# Mutations in a minibinder directed at an FCP1 homology domain

The target was a bacterial FCP1 homology domain-containing protein.

Target sequence: MLTTILSDFSRVIFNPKDKNYTGTLNGLYKELLEATTPFNFFDYFEFNEDILDLYSSLKDRYLINVFTTGTIQSAPEVRQKIGLIFDNIFSAEEYQLDKKQPEAYLFIAKKLNKGHAEIIYIDDEITNIQAAKKAGLAVILYQDFGQLKSQLAKILEQ

Starting minibinder sequence: NPELDAKIEAIQAQINILVEQHVPYAEMEQNGEGDPDEVRAKGDSIFAQLVVLLDEKFAVRAQQ

Folding the sequences together gives this model.
Amino acid sequence: MLTTILSDFSRVIFNPKDKNYTGTLNGLYKELLEATTPFNFFDYFEFNEDILDLYSSLKDRYLINVFTTGTIQSAPEVRQKIGLIFDNIFSAEEYQLDKKQPEAYLFIAKKLNKGHAEIIYIDDEITNIQAAKKAGLAVILYQDFGQLKSQLAKILEQ
Amino acid sequence: NPELDAKIEAIQAQINILVEQHVPYAEMEQNGEGDPDEVRAKGDSIFAQLVVLLDEKFAVRAQQ
Repeated sequence: MLTTILSDFSRVIFNPKDKNYTGTLNGLYKELLEATTPFNFFDYFEFNEDILDLYSSLKDRYLINVFTTGTIQSAPEVRQKIGLIFDNIFSAEEYQLDKKQPEAYLFIAKKLNKGHAEIIYIDDEITNIQAAKKAGLAVILYQDFGQLKSQLAKILEQ
Repeated sequence: NPELDAKIEAIQAQINILVEQHVPYAEMEQNGEGDPDEVRAKGDSIFAQLVVLLDEKFAVRAQQ
């Protein structure tokens, strides 16, 4: 029985406003911080509000968690936006985990005090999804909101 | 530090073995195959060993 949602952050919940930007969101944020001129955070970054609303709608039945690669989730603007939505926010960098390895997902399952079969993982990166599946998590390869909503509803009805 | 690197590699080799042992029970549990209680117990036993090795690996890395 699924009890727990674990979501990637970058390119799922959190995106660059510039749709042509192909680098990492952590890298962009670090570059902006190194500039001496203050910048307006939401000129460069945006949340997927539909996904945040979907996850928020599930909090009565499921624990809702983030497993991100880097540390941009520590930005004050991000903390303000999502601080009450997610039960836990884990950083692979902070735990020295590799999201392409199955044991990363077993470590997170341990931190959550959950069996691997209780967790569904959502990520846009196929290699991360393959690792999570090998660890025994249910998975959705994220493509867009409509696809996520449909597949998540189907899996959670089981 | 070559000594700590070698220790991490040895722990990783053990982790890799336990992950491969865990995979068939994870698949059986996802597919609803076998006795659910026995499949879960066997997977949890291997998972407990994995957690010990992951904690050890993290502790060794923290010394670097």

No binding measurements entered this work; every structure and outcome was predicted by computation.

## p.Glu9Ala

The first mutation, p.Glu9Ala, removed an acidic side chain from binder helix 1. The starting design, serving as the parent sequence, could not be placed reliably on the target, so Glu9 had no assignable contacts. The predicted outcome was no real change in binding. Placement remained uncertain, and the parent was kept.

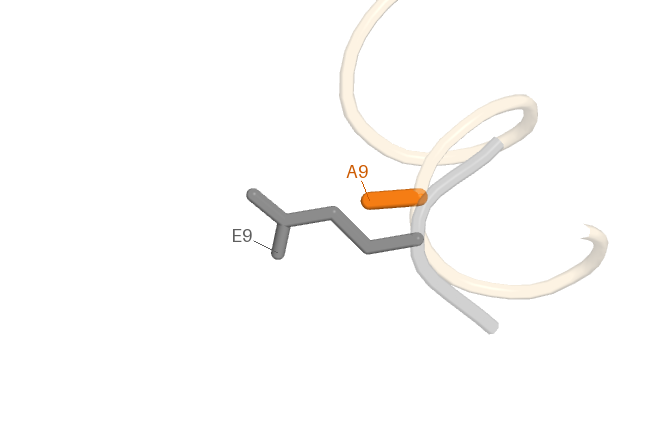
The p.Glu9Ala site, with no target residue near enough to draw; close-ups show old side chains in gray, new ones in orange and target residues in blue. The close-ups each come from a single predicted structure, whose polar contacts are dashed; some don't hold up in repeat predictions, and the text doesn't count them.

## p.Ile15Tyr/p.Phe47Trp

This variant put larger aromatic side chains at Ile15 in helix 1 and Phe47 in helix 2, neither of which had an established partner. It was predicted to bind worse and was discarded. Without a dependable binding mode, the loss could not be traced to either residue.

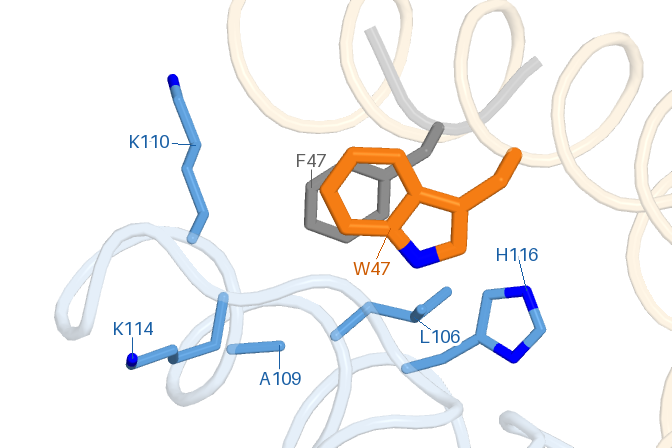
The p.Phe47Trp mutation beside target Leu106, Ala109 and Lys110.

## p.Phe47Tyr

Alone, p.Phe47Tyr added a hydroxyl group to the ring of Phe47, whose contacts were undefined. The models marked it as probably neutral. The added hydrogen-bonding capacity yielded no clear orientation on the target, and phenylalanine stayed.

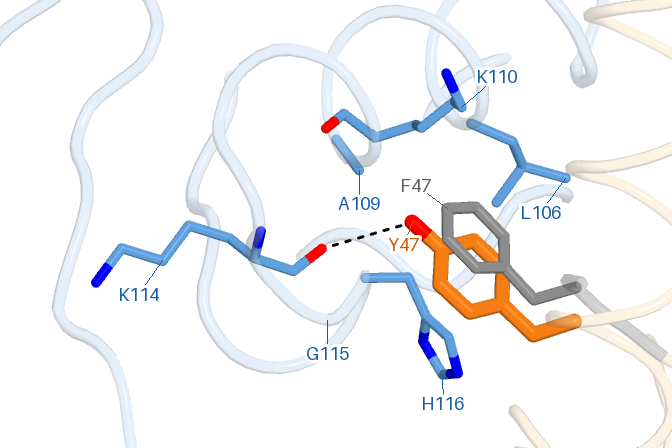
The p.Phe47Tyr mutation near target Leu106, Lys110 and His116.

## p.Val23Asn/p.Leu50Met

Val23 in helix 1 became polar asparagine, and Leu50 in helix 2 became flexible methionine; neither had known contacts. Predicted binding worsened, and the pair was dropped. Losing branched hydrophobic side chains may have been costly, but the complex was too uncertain to show this.

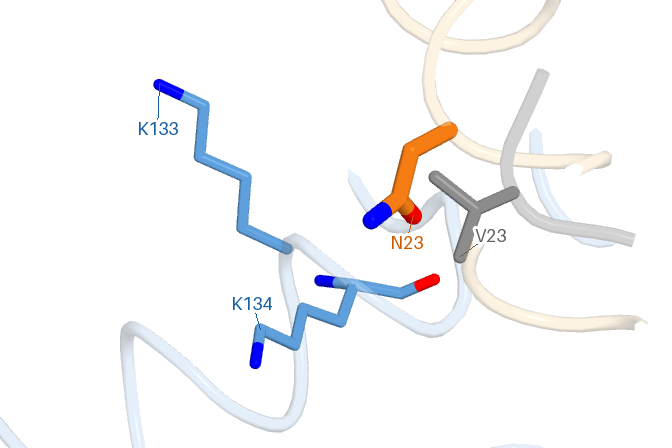
The p.Val23Asn mutation with target Lys133 and Lys134.

## p.Glu29Ala

The p.Glu29Ala mutation trimmed a helix 1 glutamate with no identified partner to a methyl side chain. Swapping in alanine was expected to leave an equally good binder. The interface stayed unresolved, and the parent was unchanged.

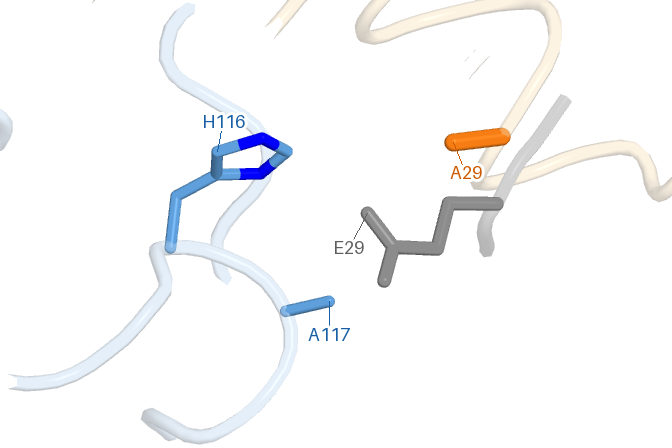
The p.Glu29Ala mutation near target His116 and Ala117.

## p.Glu29Ile/p.Val51Phe

Here Glu29 became hydrophobic isoleucine, and Val51 in helix 2, likewise without defined contacts, became phenylalanine. With both mutations, the binder was predicted to hold the target about as firmly. Extra nonpolar surface did not settle its position, and neither change was retained.

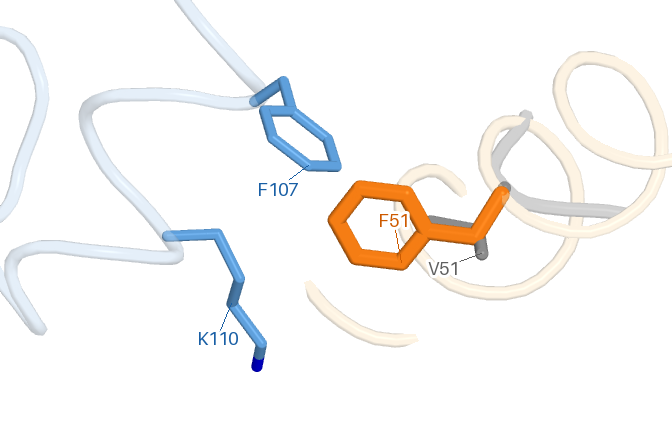
The p.Val51Phe mutation beside target Phe107 and Lys110, with the parent overlaid on the variant's pose.

## p.His22Gln/p.Ala26Asp

Two helix 1 residues a turn apart, neither with assignable contacts, were changed: His22 lost its ring and Ala26 acquired a negative charge. The computed outcome was a loss of binding, so the parent stood. No trustworthy complex emerged to explain the decline.

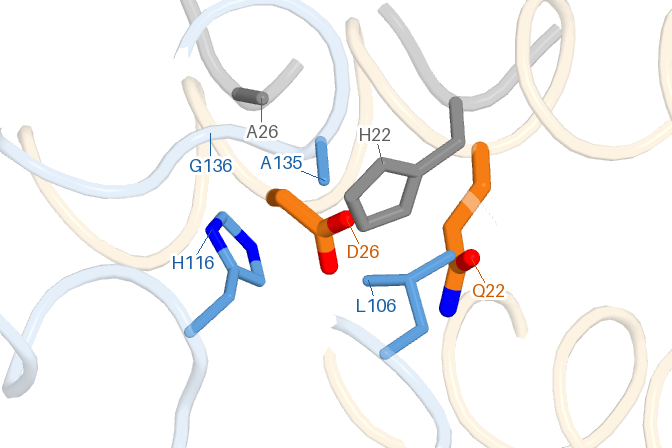
The p.His22Gln/p.Ala26Asp mutations near target Leu106, His116, Ala135 and Gly136.

## p.Gln30Asn/p.Phe47Trp

This variant shortened Gln30 in helix 1 and again enlarged Phe47, both still without established partners. It was predicted to bind about as well as the parent and was set aside. Its placement was also doubtful, although the result hinted that Trp47 alone had not caused the decline with p.Ile15Tyr/p.Phe47Trp.

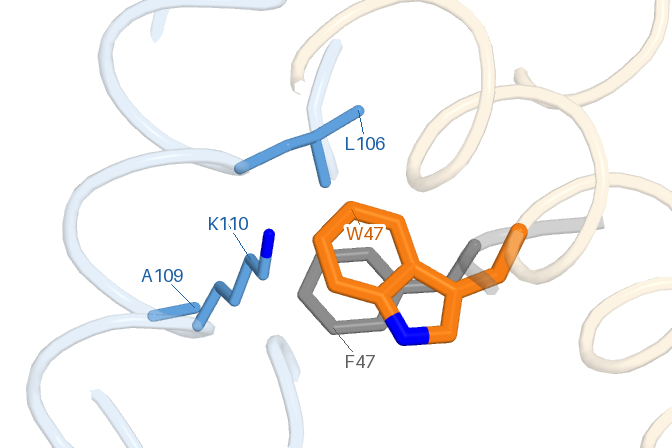
The p.Phe47Trp mutation with target Leu106, Ala109 and Lys110.

## p.Phe58Met/p.Arg61Leu

Near the end of helix 2, Phe58 became methionine and Arg61 became leucine. Neither original residue had a defined contact. The models indicated a better binder, which became the parent sequence.

The binder now adopted a credible position, with Met58 against target Phe107 and Leu61 against target Gln96. Flexible methionine may have fitted the target's aromatic ring more easily than rigid phenylalanine, although the two mutations were not separated.

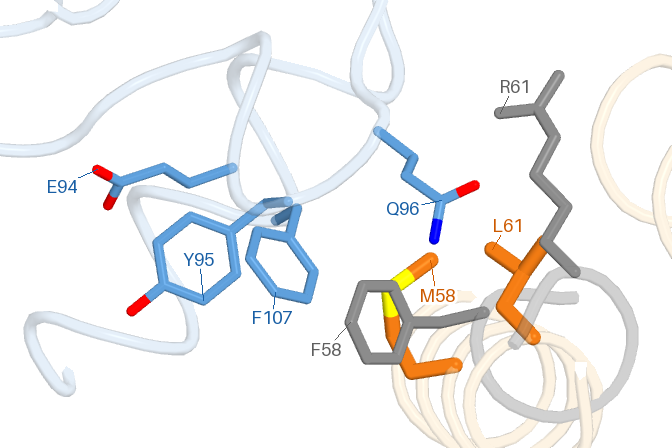
The p.Phe58Met/p.Arg61Leu mutations with target Tyr95, Gln96 and Phe107.

## p.Asp55Gln/p.Leu61Phe

These helix 2 mutations neutralized Asp55, which formed a salt bridge with target Lys110, and enlarged Leu61, which rested on target Gln96. Predicted binding held steady, and the parent was kept.

Gln55 found no lasting partner, while Phe61 still lay against Gln96. Elsewhere, binder His22 moved from target His116 to Leu106, and binder Gln30 gained a hydrogen bond to the backbone of target Gly136. Either the salt bridge contributed little or these changes offset its loss.

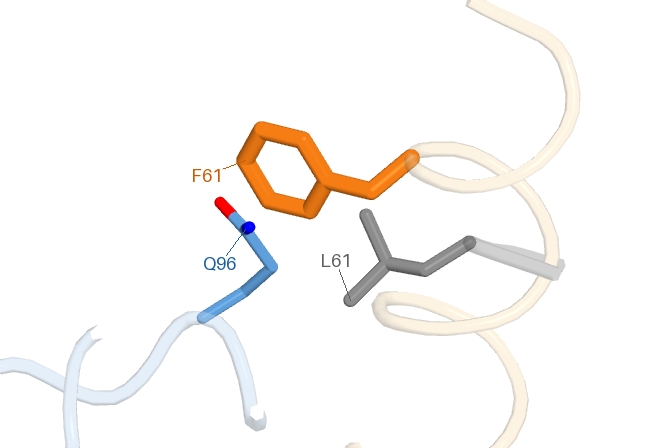
The p.Leu61Phe mutation beside target Gln96.

## p.Glu20Trp

Glu20 in helix 1 formed a salt bridge with target Lys134. Swapping in tryptophan was predicted to leave a far weaker binder, and the mutation was rejected. The complex was no longer reliably defined. Tryptophan could not preserve the charge pair, but its bulk may also have disturbed the approach of helix 1.

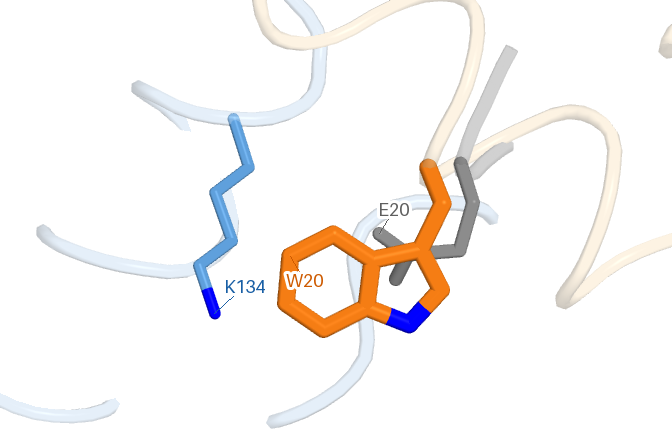
The p.Glu20Trp mutation beside target Lys134.

## p.Val51Asp

Val51 in helix 2 lay against target Lys110. With aspartate there, the binder was predicted to hold the target less firmly, and valine was retained. The variant lacked a convincing binding mode. Although an acid might seem a natural partner for lysine, this position probably favored nonpolar contact with the lysine's hydrocarbon stem, consistent with the earlier apparent tolerance of phenylalanine.

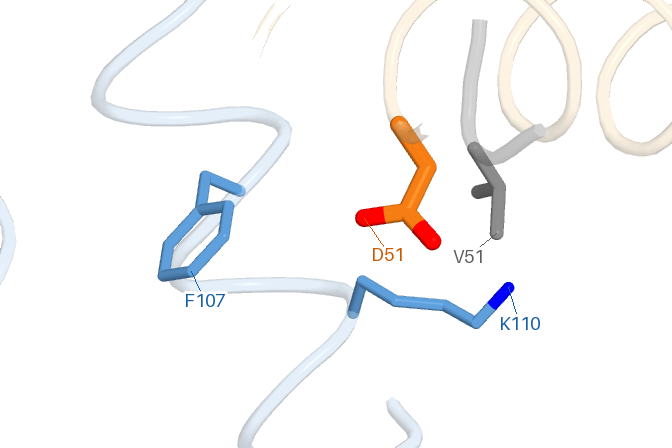
The p.Val51Asp mutation near target Phe107 and Lys110.

## p.Leu50His

Leu50 in helix 2 only grazed target Leu106. The predicted outcome of p.Leu50His was a large loss of binding, and it was not adopted. The binder's position became uncertain again. So slight a contact hardly explained the loss; the polar ring may instead have disrupted packing between the binder's helices or been poorly accommodated beside Leu106.

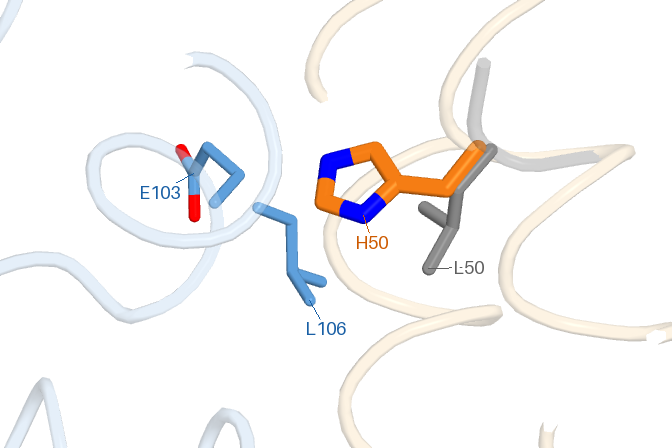
The p.Leu50His mutation near target Glu103 and Leu106, with the variant overlaid on the parent's pose.

## p.Val23Lys

Val23 in helix 1 was in contact with target Lys134. The p.Val23Lys variant was predicted to bind much worse and was discarded. No dependable complex remained. A long, positively charged side chain probably both spoiled the compact nonpolar contact and repelled the target lysine.

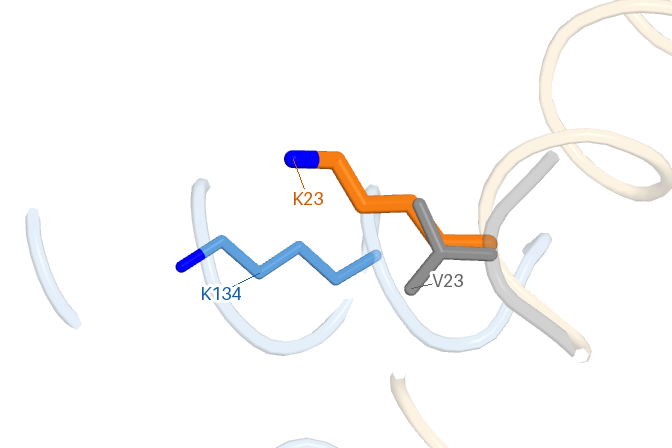
The p.Val23Lys mutation beside target Lys134.

## p.Leu54Phe

Leu54 in helix 2 sat against target Glu103 and Phe107. The models marked p.Leu54Phe as a far better binder, and it became the parent sequence.

Phe54 preserved those contacts and also reached Leu106 and Lys110. Its broad ring probably covered this face of the target helix more completely than leucine had. Binder helix 1 also adjusted: Val19 left target Pro102 for Glu103 and Leu106, and His22 met Leu106. Binder Leu61 lost its contact with Gln96, and the salt bridge from binder Glu20 to Lys134 disappeared. That bridge was thus apparently dispensable, suggesting that its loss alone had not accounted for the p.Glu20Trp result.

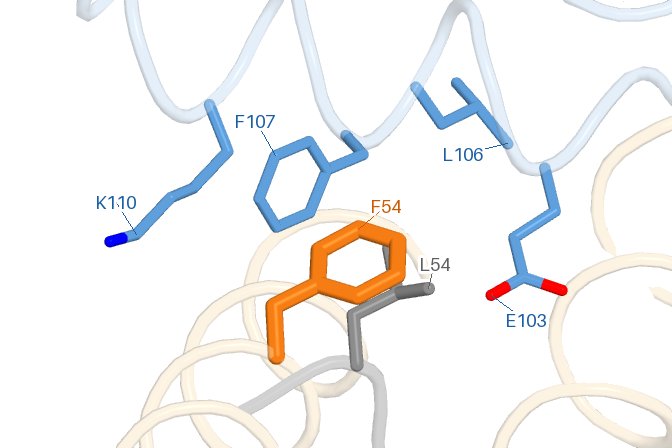
The p.Leu54Phe mutation among target Glu103, Leu106, Phe107 and Lys110.

## p.Leu61Arg/p.Gln63Met

At the end of helix 2, position 61 reverted to arginine and Gln63 became methionine. Neither parent residue had a persistent target contact. Predicted binding was essentially unchanged, so the parent stood.

Arg61 lay against target Gln96 and hydrogen-bonded to it and to the backbone of Tyr95, while Met63 made no lasting contact. These peripheral bonds perhaps only repaid the cost of displacing water. The tolerance of arginine also hinted that Met58 had mattered more in the earlier paired gain, although the background now differed.

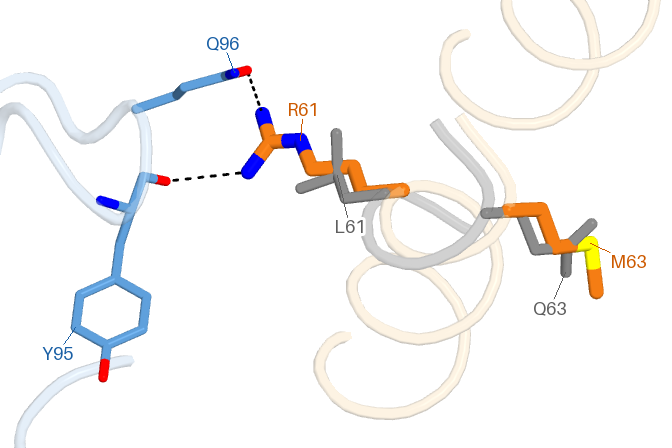
The p.Leu61Arg/p.Gln63Met mutations with target Tyr95 and Gln96.

## p.Val19Ile/p.Val23Leu

Each of these helix 1 valines was enlarged by one carbon. Val19 touched target Glu103 and Leu106, and Val23 touched Pro102 and Lys134. Swapping in the pair was expected to leave a weaker binder, and it was not kept.

Ile19 retained Glu103 but lost Leu106, Leu23 kept the same partners, and binder Met58 gained contact with target Tyr95. The extra volume may have prevented helix 1 from seating closely, though neither mutation could be blamed individually.

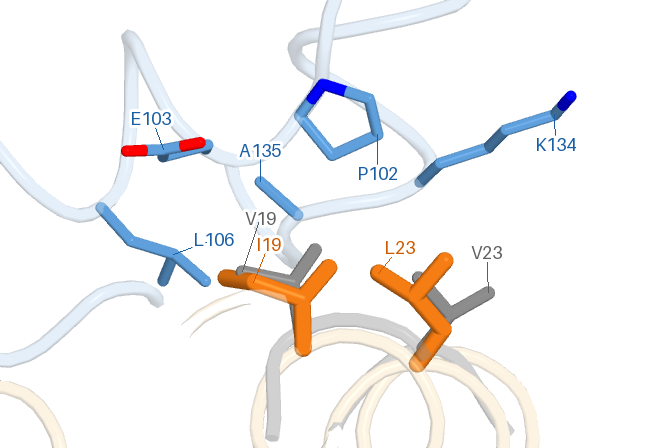
The p.Val19Ile/p.Val23Leu mutations near target Pro102, Glu103, Leu106 and Lys134.

## What the target favored

The best design overall carried p.Leu54Phe/p.Phe58Met/p.Arg61Leu. It had a confidently modelled interface and was predicted to bind far better than the starting design.

Final sequence: NPELDAKIEAIQAQINILVEQHVPYAEMEQNGEGDPDEVRAKGDSIFAQLVVLFDEKMAVLAQQ

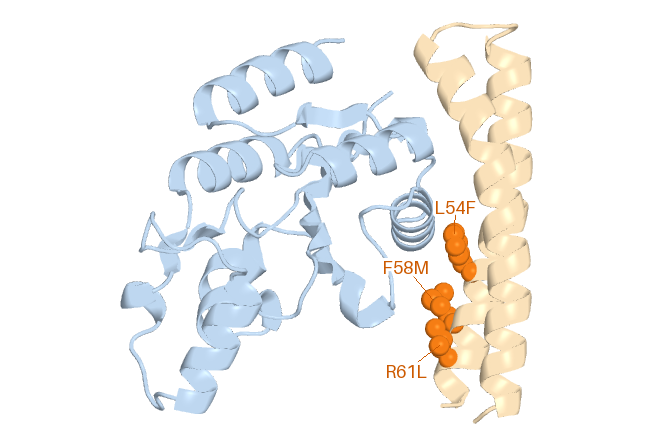
The final complex, with the target in pale blue, the binder in pale orange and side chains differing from the start as orange spheres.

The predictions favored nonpolar coverage of the target helix bearing Glu103, Leu106, Phe107 and Lys110. An aromatic ring at binder position 54 gave the clearest single gain. Around it, Met58 met Phe107, Val51 met Lys110, and Phe47 covered Leu106, Ala109 and Lys110, while Leu50 appeared to need its hydrophobic character. On binder helix 1, Ile15 rested on Glu103, His22 lay against Leu106 and His116, and compact valines suited positions 19 and 23.

Polar contacts bordered this core. Binder Gln12 and Lys57 paired with target Glu103, Asp55 with Lys110, Glu29 with His116, and Gln30 with the backbone of Lys133 and Leu137. Their individual value was not established, and extra hydrogen bonds at position 61, which accepted leucine, phenylalanine or arginine, brought no evident gain.

The predictions argued against tryptophan at binder position 20, histidine at 50, aspartate at 51, lysine at 23, and enlarging both valines at 19 and 23 together. Overall, they favored closely fitted hydrophobic side chains, even against the stems of the target's charged residues, with polar groups left at the rim.